Design review of a minibinder against an alphaproteobacterial helix-turn-helix protein

The target is a helix-turn-helix protein from Alphaproteobacteria, and the sequence shown may be a single domain of it. Its binding site spans the N-terminal helix, a hydrophobic patch on the helices further along the chain, and several loops.

Target sequence: MTDQDAEAVLGRIPGRLKEARQAQGLSLDAVAKLSGVSRSMVSQIERGESNPTVATLWNLTRALQVDFAGLLALDAPRRAIEVIRADQAPTITGHGRGCHITILSEPEKVGQYEVYDIRFEPDGALESEAHGPGAREHLTVLEGALAVRSGETEELLRPGDTARYAADLAHAIRDAGEGARCFLIVETP

The starting design is a 64-residue helical minibinder: SKIKKIKELLKELKKNPLVETMVKIILLLMEAGFKYVGRIFLHMAEYDPDEAIKEVNDFLDKNQ

Predicted complex (target, then binder):
């Protein structure tokens, strides 16, 4: 089962890479120069005759200006309703201080449109450097109290409050009580 | 089990980082009901494959 599914995913890579190269009018030699991958290896990969390393494929996608994760994604038909059950939504605990970040948006949308359910322990905080130009965040507090800082301004938020702020400058969210929970949307143009 | 197989493939990926091995890991994560963990793994492997492997192992240990 999994070996056959892996073959289907891998089988789409050669065509996608060739299309990207041809769309940019690049020769195999040009891609090899830009990527640091030998011309013969580029050719083999485009013909489906090589089992590349992650690093080799990564170098090719950077040279071709294509999304690495998108290259491997399955193109599934959109469903009327897609359901992510609460016990299957991934939670990350190693980012920030005292933060439990549950990812609700599609991982392929990172850097475009991201949705998080964030739980803060008492004194928890999430400090962020500026995102890309024009990035904004929308934050709604579900439980507890949060202080949100964007650049030089700060606001205290209570349950039900919503803040919208620039995120293309340094910003932070911190617990202002005995723990808190929010939904956070990150949009980057 | 699927968790045991995933852990074996993560060790294999660290030793020999082939795209084929990475795709198998992602598909098994999805089949085991960890769809978004598989998508996060794919995304993180773009930037730091060793950190991506560590995060999936930590997740699997919590969900034995």
């Amino acid at each position: 089962m999994t070996d056959q599914d892996a073959e289907a995913v891998l089988g789409r890579i050669p065509g996608r890479l060739k299309e990207a190269r041809q769309a940019q009018g690049l020769s195999l030699d040009a891609v090899a120069k830009l990527s640091g991958v030998s011309r013969s290896m580029v050719s083999q990969i485009e013909r489906g005759e090589s089992n590349p390393t992650v690093a080799t494929l990564w170098n090719l996608t950077r040279a071709l200006q294509v999304d690495f994760a998108g290259l491997l994604a399955l193109d599934a038909p959109r469903r009327a309703i897609e359901v992510i059950r609460a016990d299957q939504a991934p939670t990350i605990t190693g980012h920030g201080r005292g933060c439990h970040i549950t990812i609700l948006s599609e991982p392929e949308k990172v850097g475009q449109y991201e949705v998080y359910d964030i739980r803060f322990e008492p004194d928890g905080a999430l400090e962020s450097e500026a995102h890309g130009p024009g990035a904004r965040e929308h934050l709604t507090v579900l439980e507890g109290a949060l202080a949100v800082r964007s650049g030089e301004t700060e606001e205290l938020l209570r349950p039900g409050d919503t803040a919208r702020y620039a995120a293309d400058l340094a910003h932070a969210i911190r617990d202002a009580g005995e723990g808190a929970r929010c939904f956070l949307i990150v949009e980057t143009p | 089990s699927k968790i045991k197989k995933i852990k074996e493939l993560l060790k294999e990926l660290k030793k020999n980082p082939l795209v084929e091995t990475m795709v198998k890991i992602i598909l098994l994560l999805m089949e085991a009901g960890f769809k978004y963990v598989g998508r996060i793994f794919l995304h993180m492997a773009e930037y730091d494959p060793d950190e991506a492997i560590k995060e999936v192992n930590d997740f699997l240990d919590k969900n034995q």

All structures and binding outcomes here are computed predictions, not measurements. Each trial mutates the parent sequence, meaning the best binder up to that point, and is compared with it.

1. The Leu27Ala variant is predicted to bind neither better nor worse than the parent sequence. In binder helix 2, leucine rests against target Asp5 and Ala6, whereas alanine only grazes target Thr2 and Ala6. Binder Glu31 also loses its hydrogen bond to target Thr2. These contacts seem to contribute little, and the parent sequence stays.

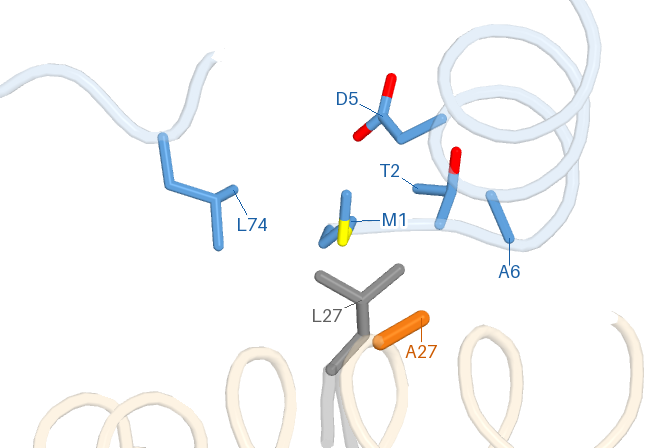
Leu27Ala near target Thr2, Asp5 and Ala6, with the old side chain gray, the new one orange and target residues blue. Only one of the repeated predictions is pictured each time, with dashes for its possible hydrogen bonds; a bond that most other predictions lack is treated as absent in the text.

2. In terms of predicted binding, Leu18Thr is a step backward. Leucine, in the loop before binder helix 2, lies against target Thr53, while the threonine variant cannot be placed with confidence. Loss of nonpolar surface is a possible cause, but there are no reliable new contacts to confirm it.

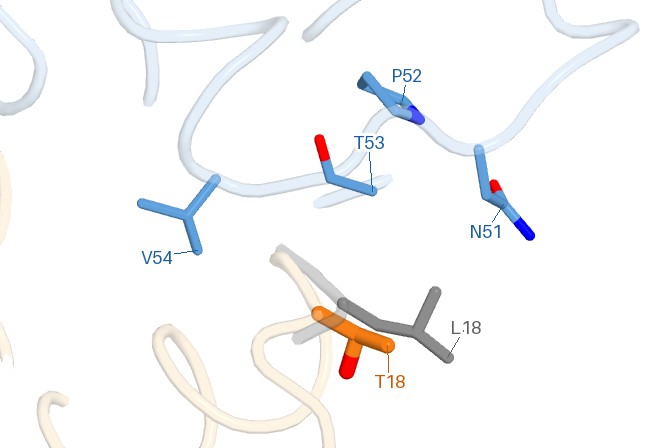
Leu18Thr beside target Asn51, Pro52, Thr53 and Val54.

3. After Glu46Pro, modelled binding improves greatly. Glutamate in binder helix 3 sits against target Trp58 and Phe68, and proline keeps both while adding target Val54. A compact, uncharged ring probably suits this hydrophobic patch better than a carboxylate does. The gain comes even though binder Arg39 now lies near the like-charged target Arg78, and the mutation is carried forward.

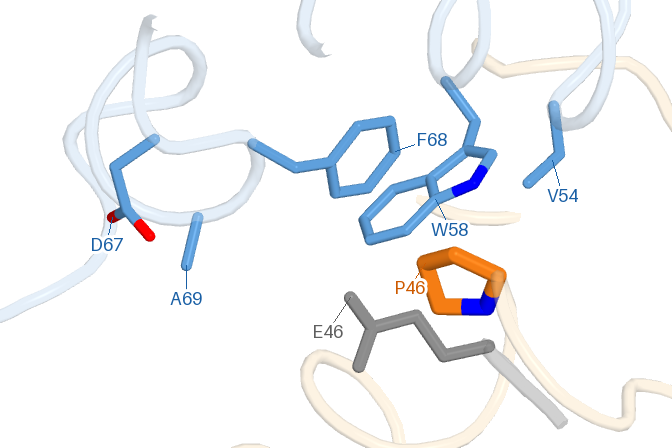
Glu46Pro with target Val54, Trp58 and Phe68.

4. Incorporating Leu27Gln and Leu42Lys is expected to reduce affinity sharply. Glutamine preserves the contacts with target Asp5 and Ala6. In helix 3, however, binder Leu42 meets target Phe68, Ala69 and Leu74, while lysine finds no lasting partner, and the binder shifts on the target. A charge facing that nonpolar surface is the likelier cause, though neither mutation is tested alone.

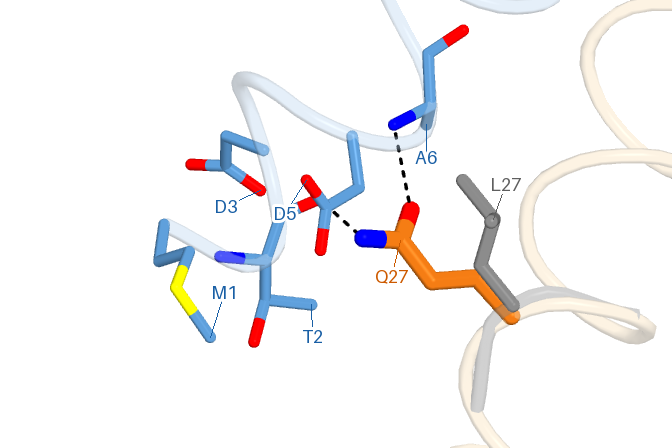
Leu27Gln near target Asp5 and Ala6, with the old binder superimposed on the new pose.

5. The Pro46Lys variant looks, in the model, like a worse binder than the parent sequence. Lysine still reaches target Trp58 and Phe68 but gives up Val54, and new contacts from binder Val23 and His43 do not compensate. Both charged residues seen here trail proline, which suggests a preference for a compact nonpolar side chain.

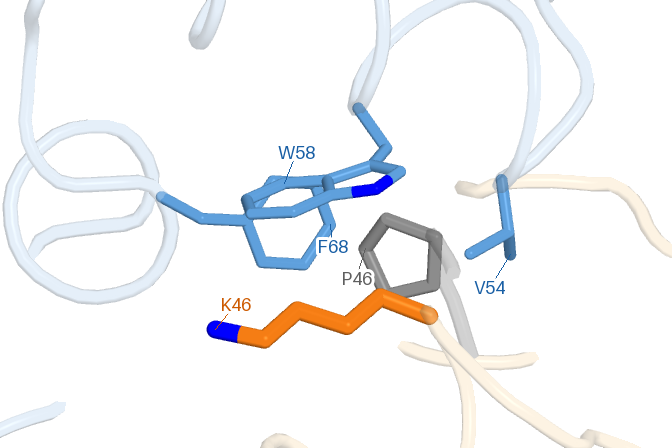
Pro46Lys with target Val54, Trp58 and Phe68.

6. For computed binding, Leu18Glu with Arg39Met is a large step backward. Binder position 18 trades packing against target Asn51 and Thr53 for a hydrogen bond to Asn51. In helix 3, methionine touches target Asp75 and Pro107 and avoids the repulsion from target Arg78, but it forfeits arginine's salt bridges to target Glu82 and Glu108. Either loss could account for the result.

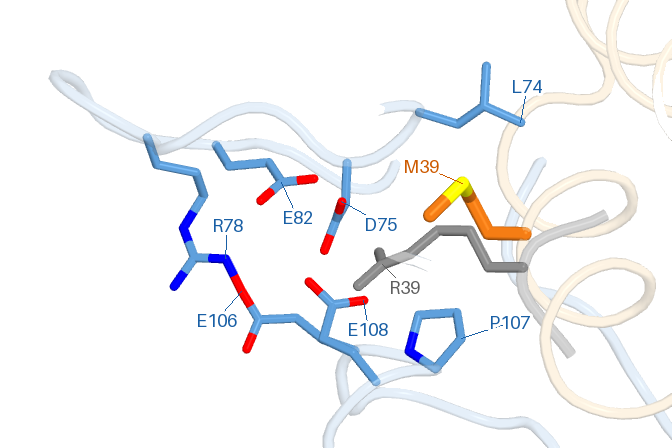
Arg39Met among target Asp75, Arg78, Glu82, Pro107 and Glu108.

7. With Lys35Glu and Ile40Leu, both in helix 3, predicted binding improves. Neither residue at binder position 35 holds a steady contact with the target. Leucine keeps isoleucine's contact with target Pro107 and adds Val110. Elsewhere, binder Arg39 moves away from target Arg78, and binder Tyr36 loses target Ile84. Better nonpolar fit or the change in charge may be responsible, and both mutations are carried forward.

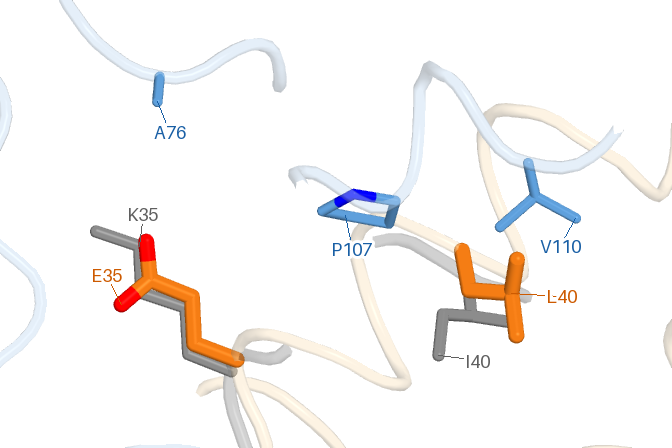
Ile40Leu and Lys35Glu with target Ala76, Pro107 and Val110.

8. Introducing Val19Ile is not expected to alter affinity. Valine, at the start of binder helix 2, sits among target Pro52, Val54 and Leu57 and shares a backbone hydrogen bond with Pro52. Isoleucine retains all this and extends to target Phe68 and Leu72, but binder Leu18 loses target Thr53. The effects may cancel, and valine stays.

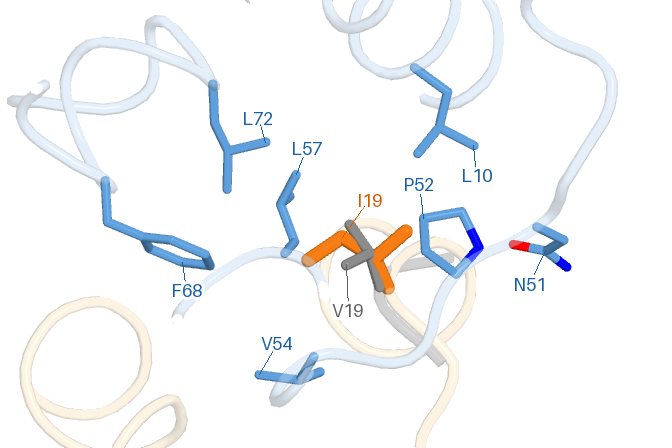
Val19Ile among target Pro52, Val54, Leu57, Phe68 and Leu72.

9. The variant with Leu18Arg and Leu42Phe is predicted to be a far worse binder than the parent sequence. Arginine keeps target Asn51 but loses Thr53. Phenylalanine retains target Phe68, Ala69 and Leu74 and adds Leu72. The decline fits the earlier setbacks on replacing binder Leu18, although the bulkier ring could also be at fault.

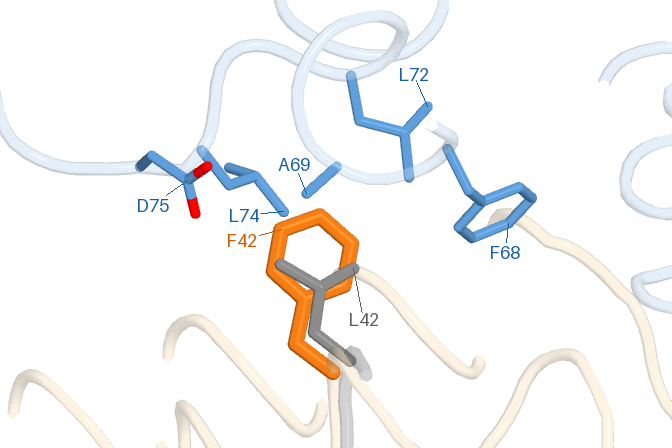
Leu42Phe against target Phe68, Ala69, Leu72 and Leu74.

10. In modelled binding, Leu27Val with His43Asn is neither a gain nor a loss. Valine keeps target Ala6 but not Asp5, and asparagine in helix 3 lies against target Glu108 as histidine does. Binder Val23 gains target Leu10, while binder Leu40 loses target Pro107. Both mutated positions appear to accept smaller residues, and the parent sequence is retained.

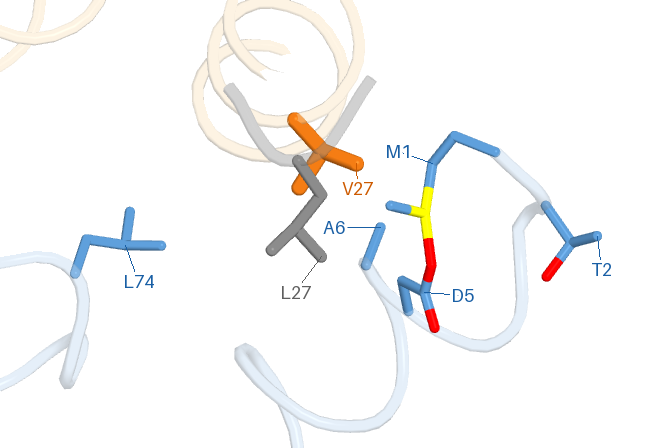
Leu27Val near target Thr2, Asp5 and Ala6.

11. After Val19Ser, computed binding deteriorates. The backbone hydrogen bond to target Pro52 survives, and serine adds hydrogen bonds to the backbone of target Pro52 and Thr53. Valine's packing against target Pro52, Val54 and Leu57 disappears, however. Since isoleucine is tolerated, this pocket seems to need hydrocarbon bulk more than extra polar bonds.

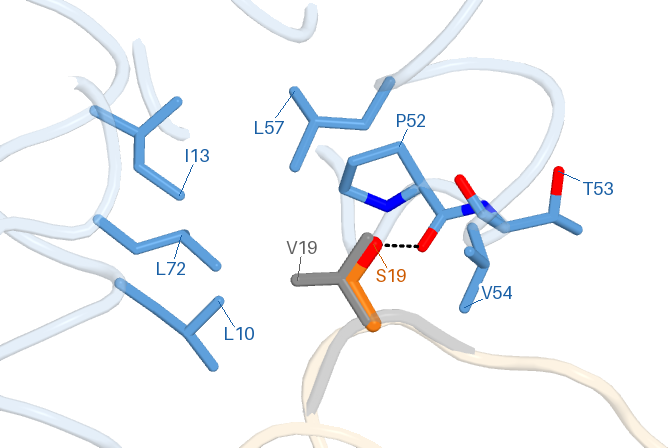
Val19Ser with target Pro52, Thr53, Val54 and Leu57.

12. Incorporating Pro17Leu is predicted to leave affinity about the same. Either residue in this binder loop makes a backbone-to-backbone hydrogen bond with target Val54. That bond does not involve the side chain, which probably explains the tolerance. Proline stays.

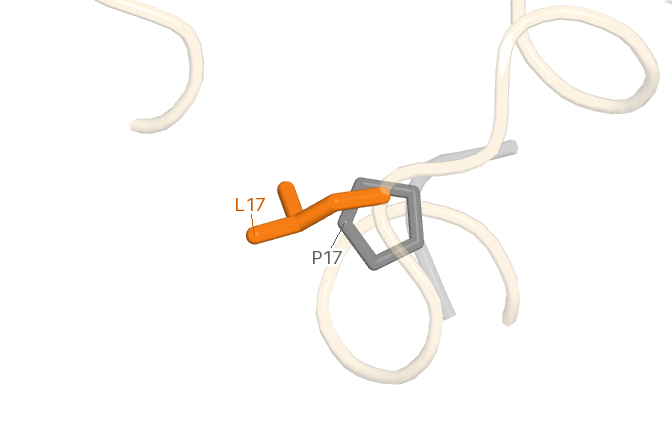
Pro17Leu, with no target residue near enough to be drawn.

13. The Met22Gln variant is modelled as a weaker binder than the parent sequence. From helix 2, both side chains touch target Val54 and Phe68, so the contacts alone do not explain the result. One plausible reason is the cost of burying a polar amide against nonpolar residues.

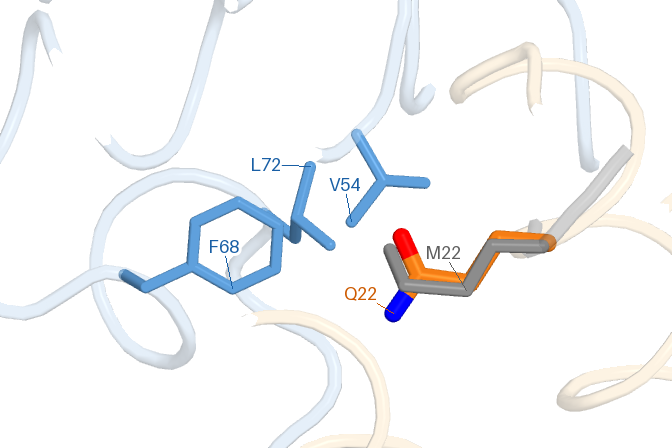
Met22Gln facing target Val54, Phe68 and Leu72.

14. In terms of predicted binding, Leu28Met with Lys62Arg brings neither gain nor loss. In helix 2, methionine rests on target Thr2 just as leucine does. In helix 4, lysine brushes target Thr93 and Gly94, and arginine brushes only Thr93. These are conservative changes at apparently peripheral positions, and neither is kept.

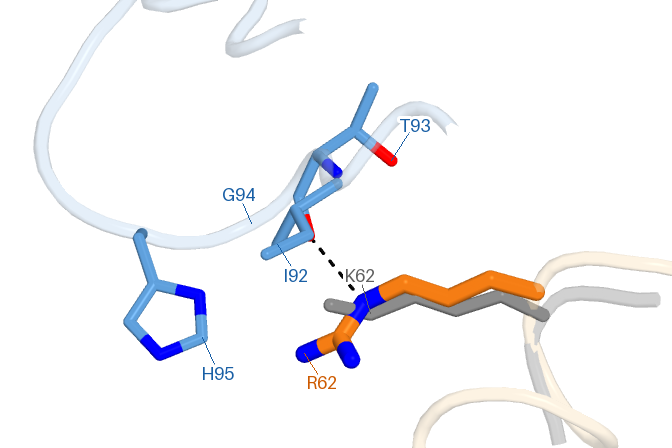
Lys62Arg near target Thr93 and Gly94.

15. After Val19Ile and Glu20Lys, modelled binding remains comparable. Isoleucine again adds target Phe68 and Leu72 while binder Leu18 loses target Thr53. Next to it in helix 2, lysine keeps glutamate's contact with target Leu10 but drops the hydrogen bond to target Asn51. Because Val19Ile alone is also neutral, that bond seems dispensable. The parent sequence stays.

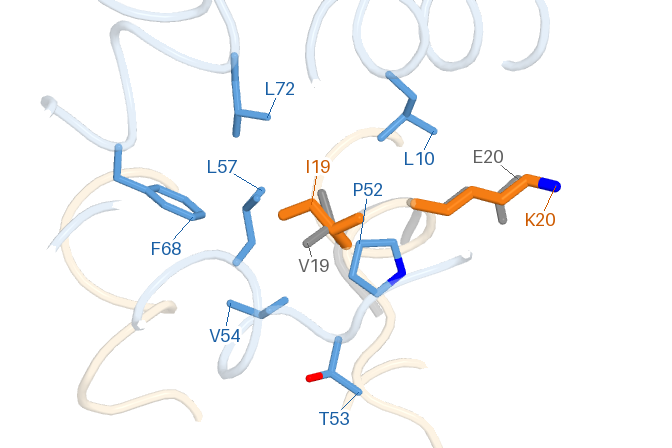
Val19Ile and Glu20Lys with target Leu10, Pro52, Phe68 and Leu72.

16. Introducing Glu55Met is expected to boost affinity. Glutamate in binder helix 4 has no stable partner on the target, whereas methionine settles against target Pro90 and Ile92. Binder Tyr36 also adjusts, gaining target Ile84 and Ala89 and exchanging its packing against target Ile103 for a hydrogen bond to that residue's backbone. Covering more of this nonpolar loop surface likely helps, and the mutation is carried forward.

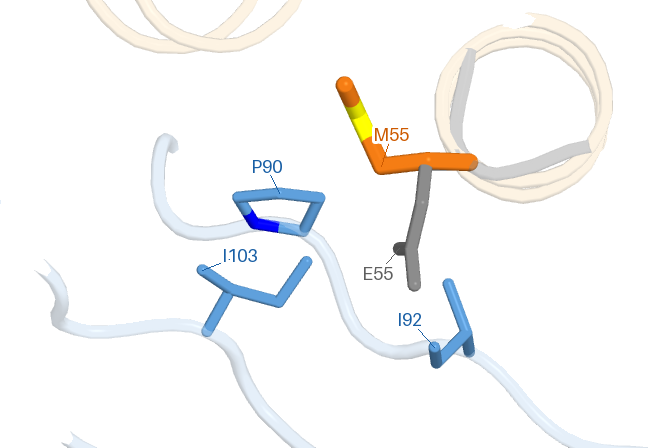
Glu55Met with target Pro90, Ile92 and Ile103, the old binder superimposed on the new pose.

17. The variant with Glu20Tyr and Val37Met is predicted to bind less well than the parent sequence. Tyrosine keeps target Leu10 and adds Ala6 but loses the hydrogen bond to target Asn51, a loss tolerated with lysine. In helix 3, methionine touches target Pro90 as valine does. Nearby, binder Tyr36 loses its packing and hydrogen bond with target Leu104, and binder His43 loses its hydrogen bond to the backbone of target Pro107. Added bulk may unsettle these contacts, but neither mutation can be singled out.

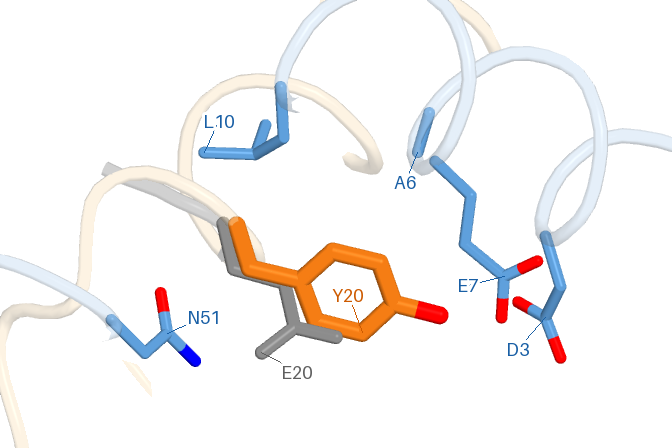
Glu20Tyr near target Ala6, Leu10 and Asn51.

The best design overall carries Lys35Glu, Ile40Leu, Glu46Pro and Glu55Met. It is predicted to bind far better than the starting design, and its interface is modelled with confidence.

Final sequence: SKIKKIKELLKELKKNPLVETMVKIILLLMEAGFEYVGRLFLHMAPYDPDEAIKMVNDFLDKNQ

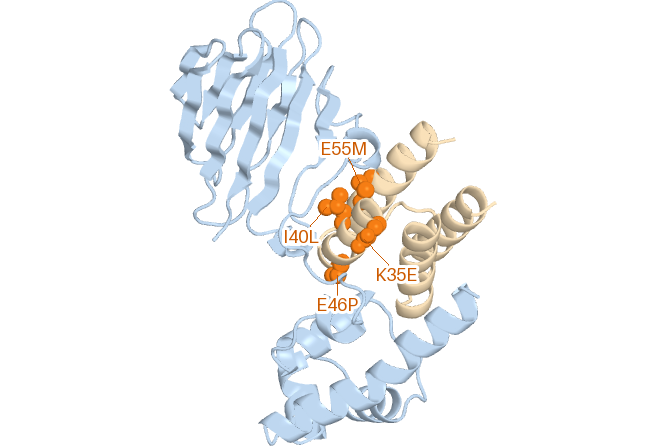
The final complex, with the target pale blue, the binder pale orange and the side chains that differ from the start as orange spheres.

The predictions favor a binder that covers the target's hydrophobic patch around Val54, Leu57, Trp58 and Phe68 with nonpolar side chains: proline at binder position 46, valine or isoleucine at 19, and methionine at 22. Leucine is preferred at 18 and is the safest choice at 42, although the evidence for 42 comes only from paired mutations.

Along the target's loops, they favor binder Met55 against target Pro90 and Ile92, and binder Leu40 together with Glu35. Binder Arg39, with its salt bridges, and Tyr36, with its packing and hydrogen bonds to the target backbone, look worth keeping, though neither is tested alone. Binder positions 17, 27, 28, 43 and 62 each tolerate at least one substitution. The changes to avoid are polar or charged residues facing the hydrophobic patch, replacement of binder Leu18, and the pairing of Glu20Tyr with Val37Met.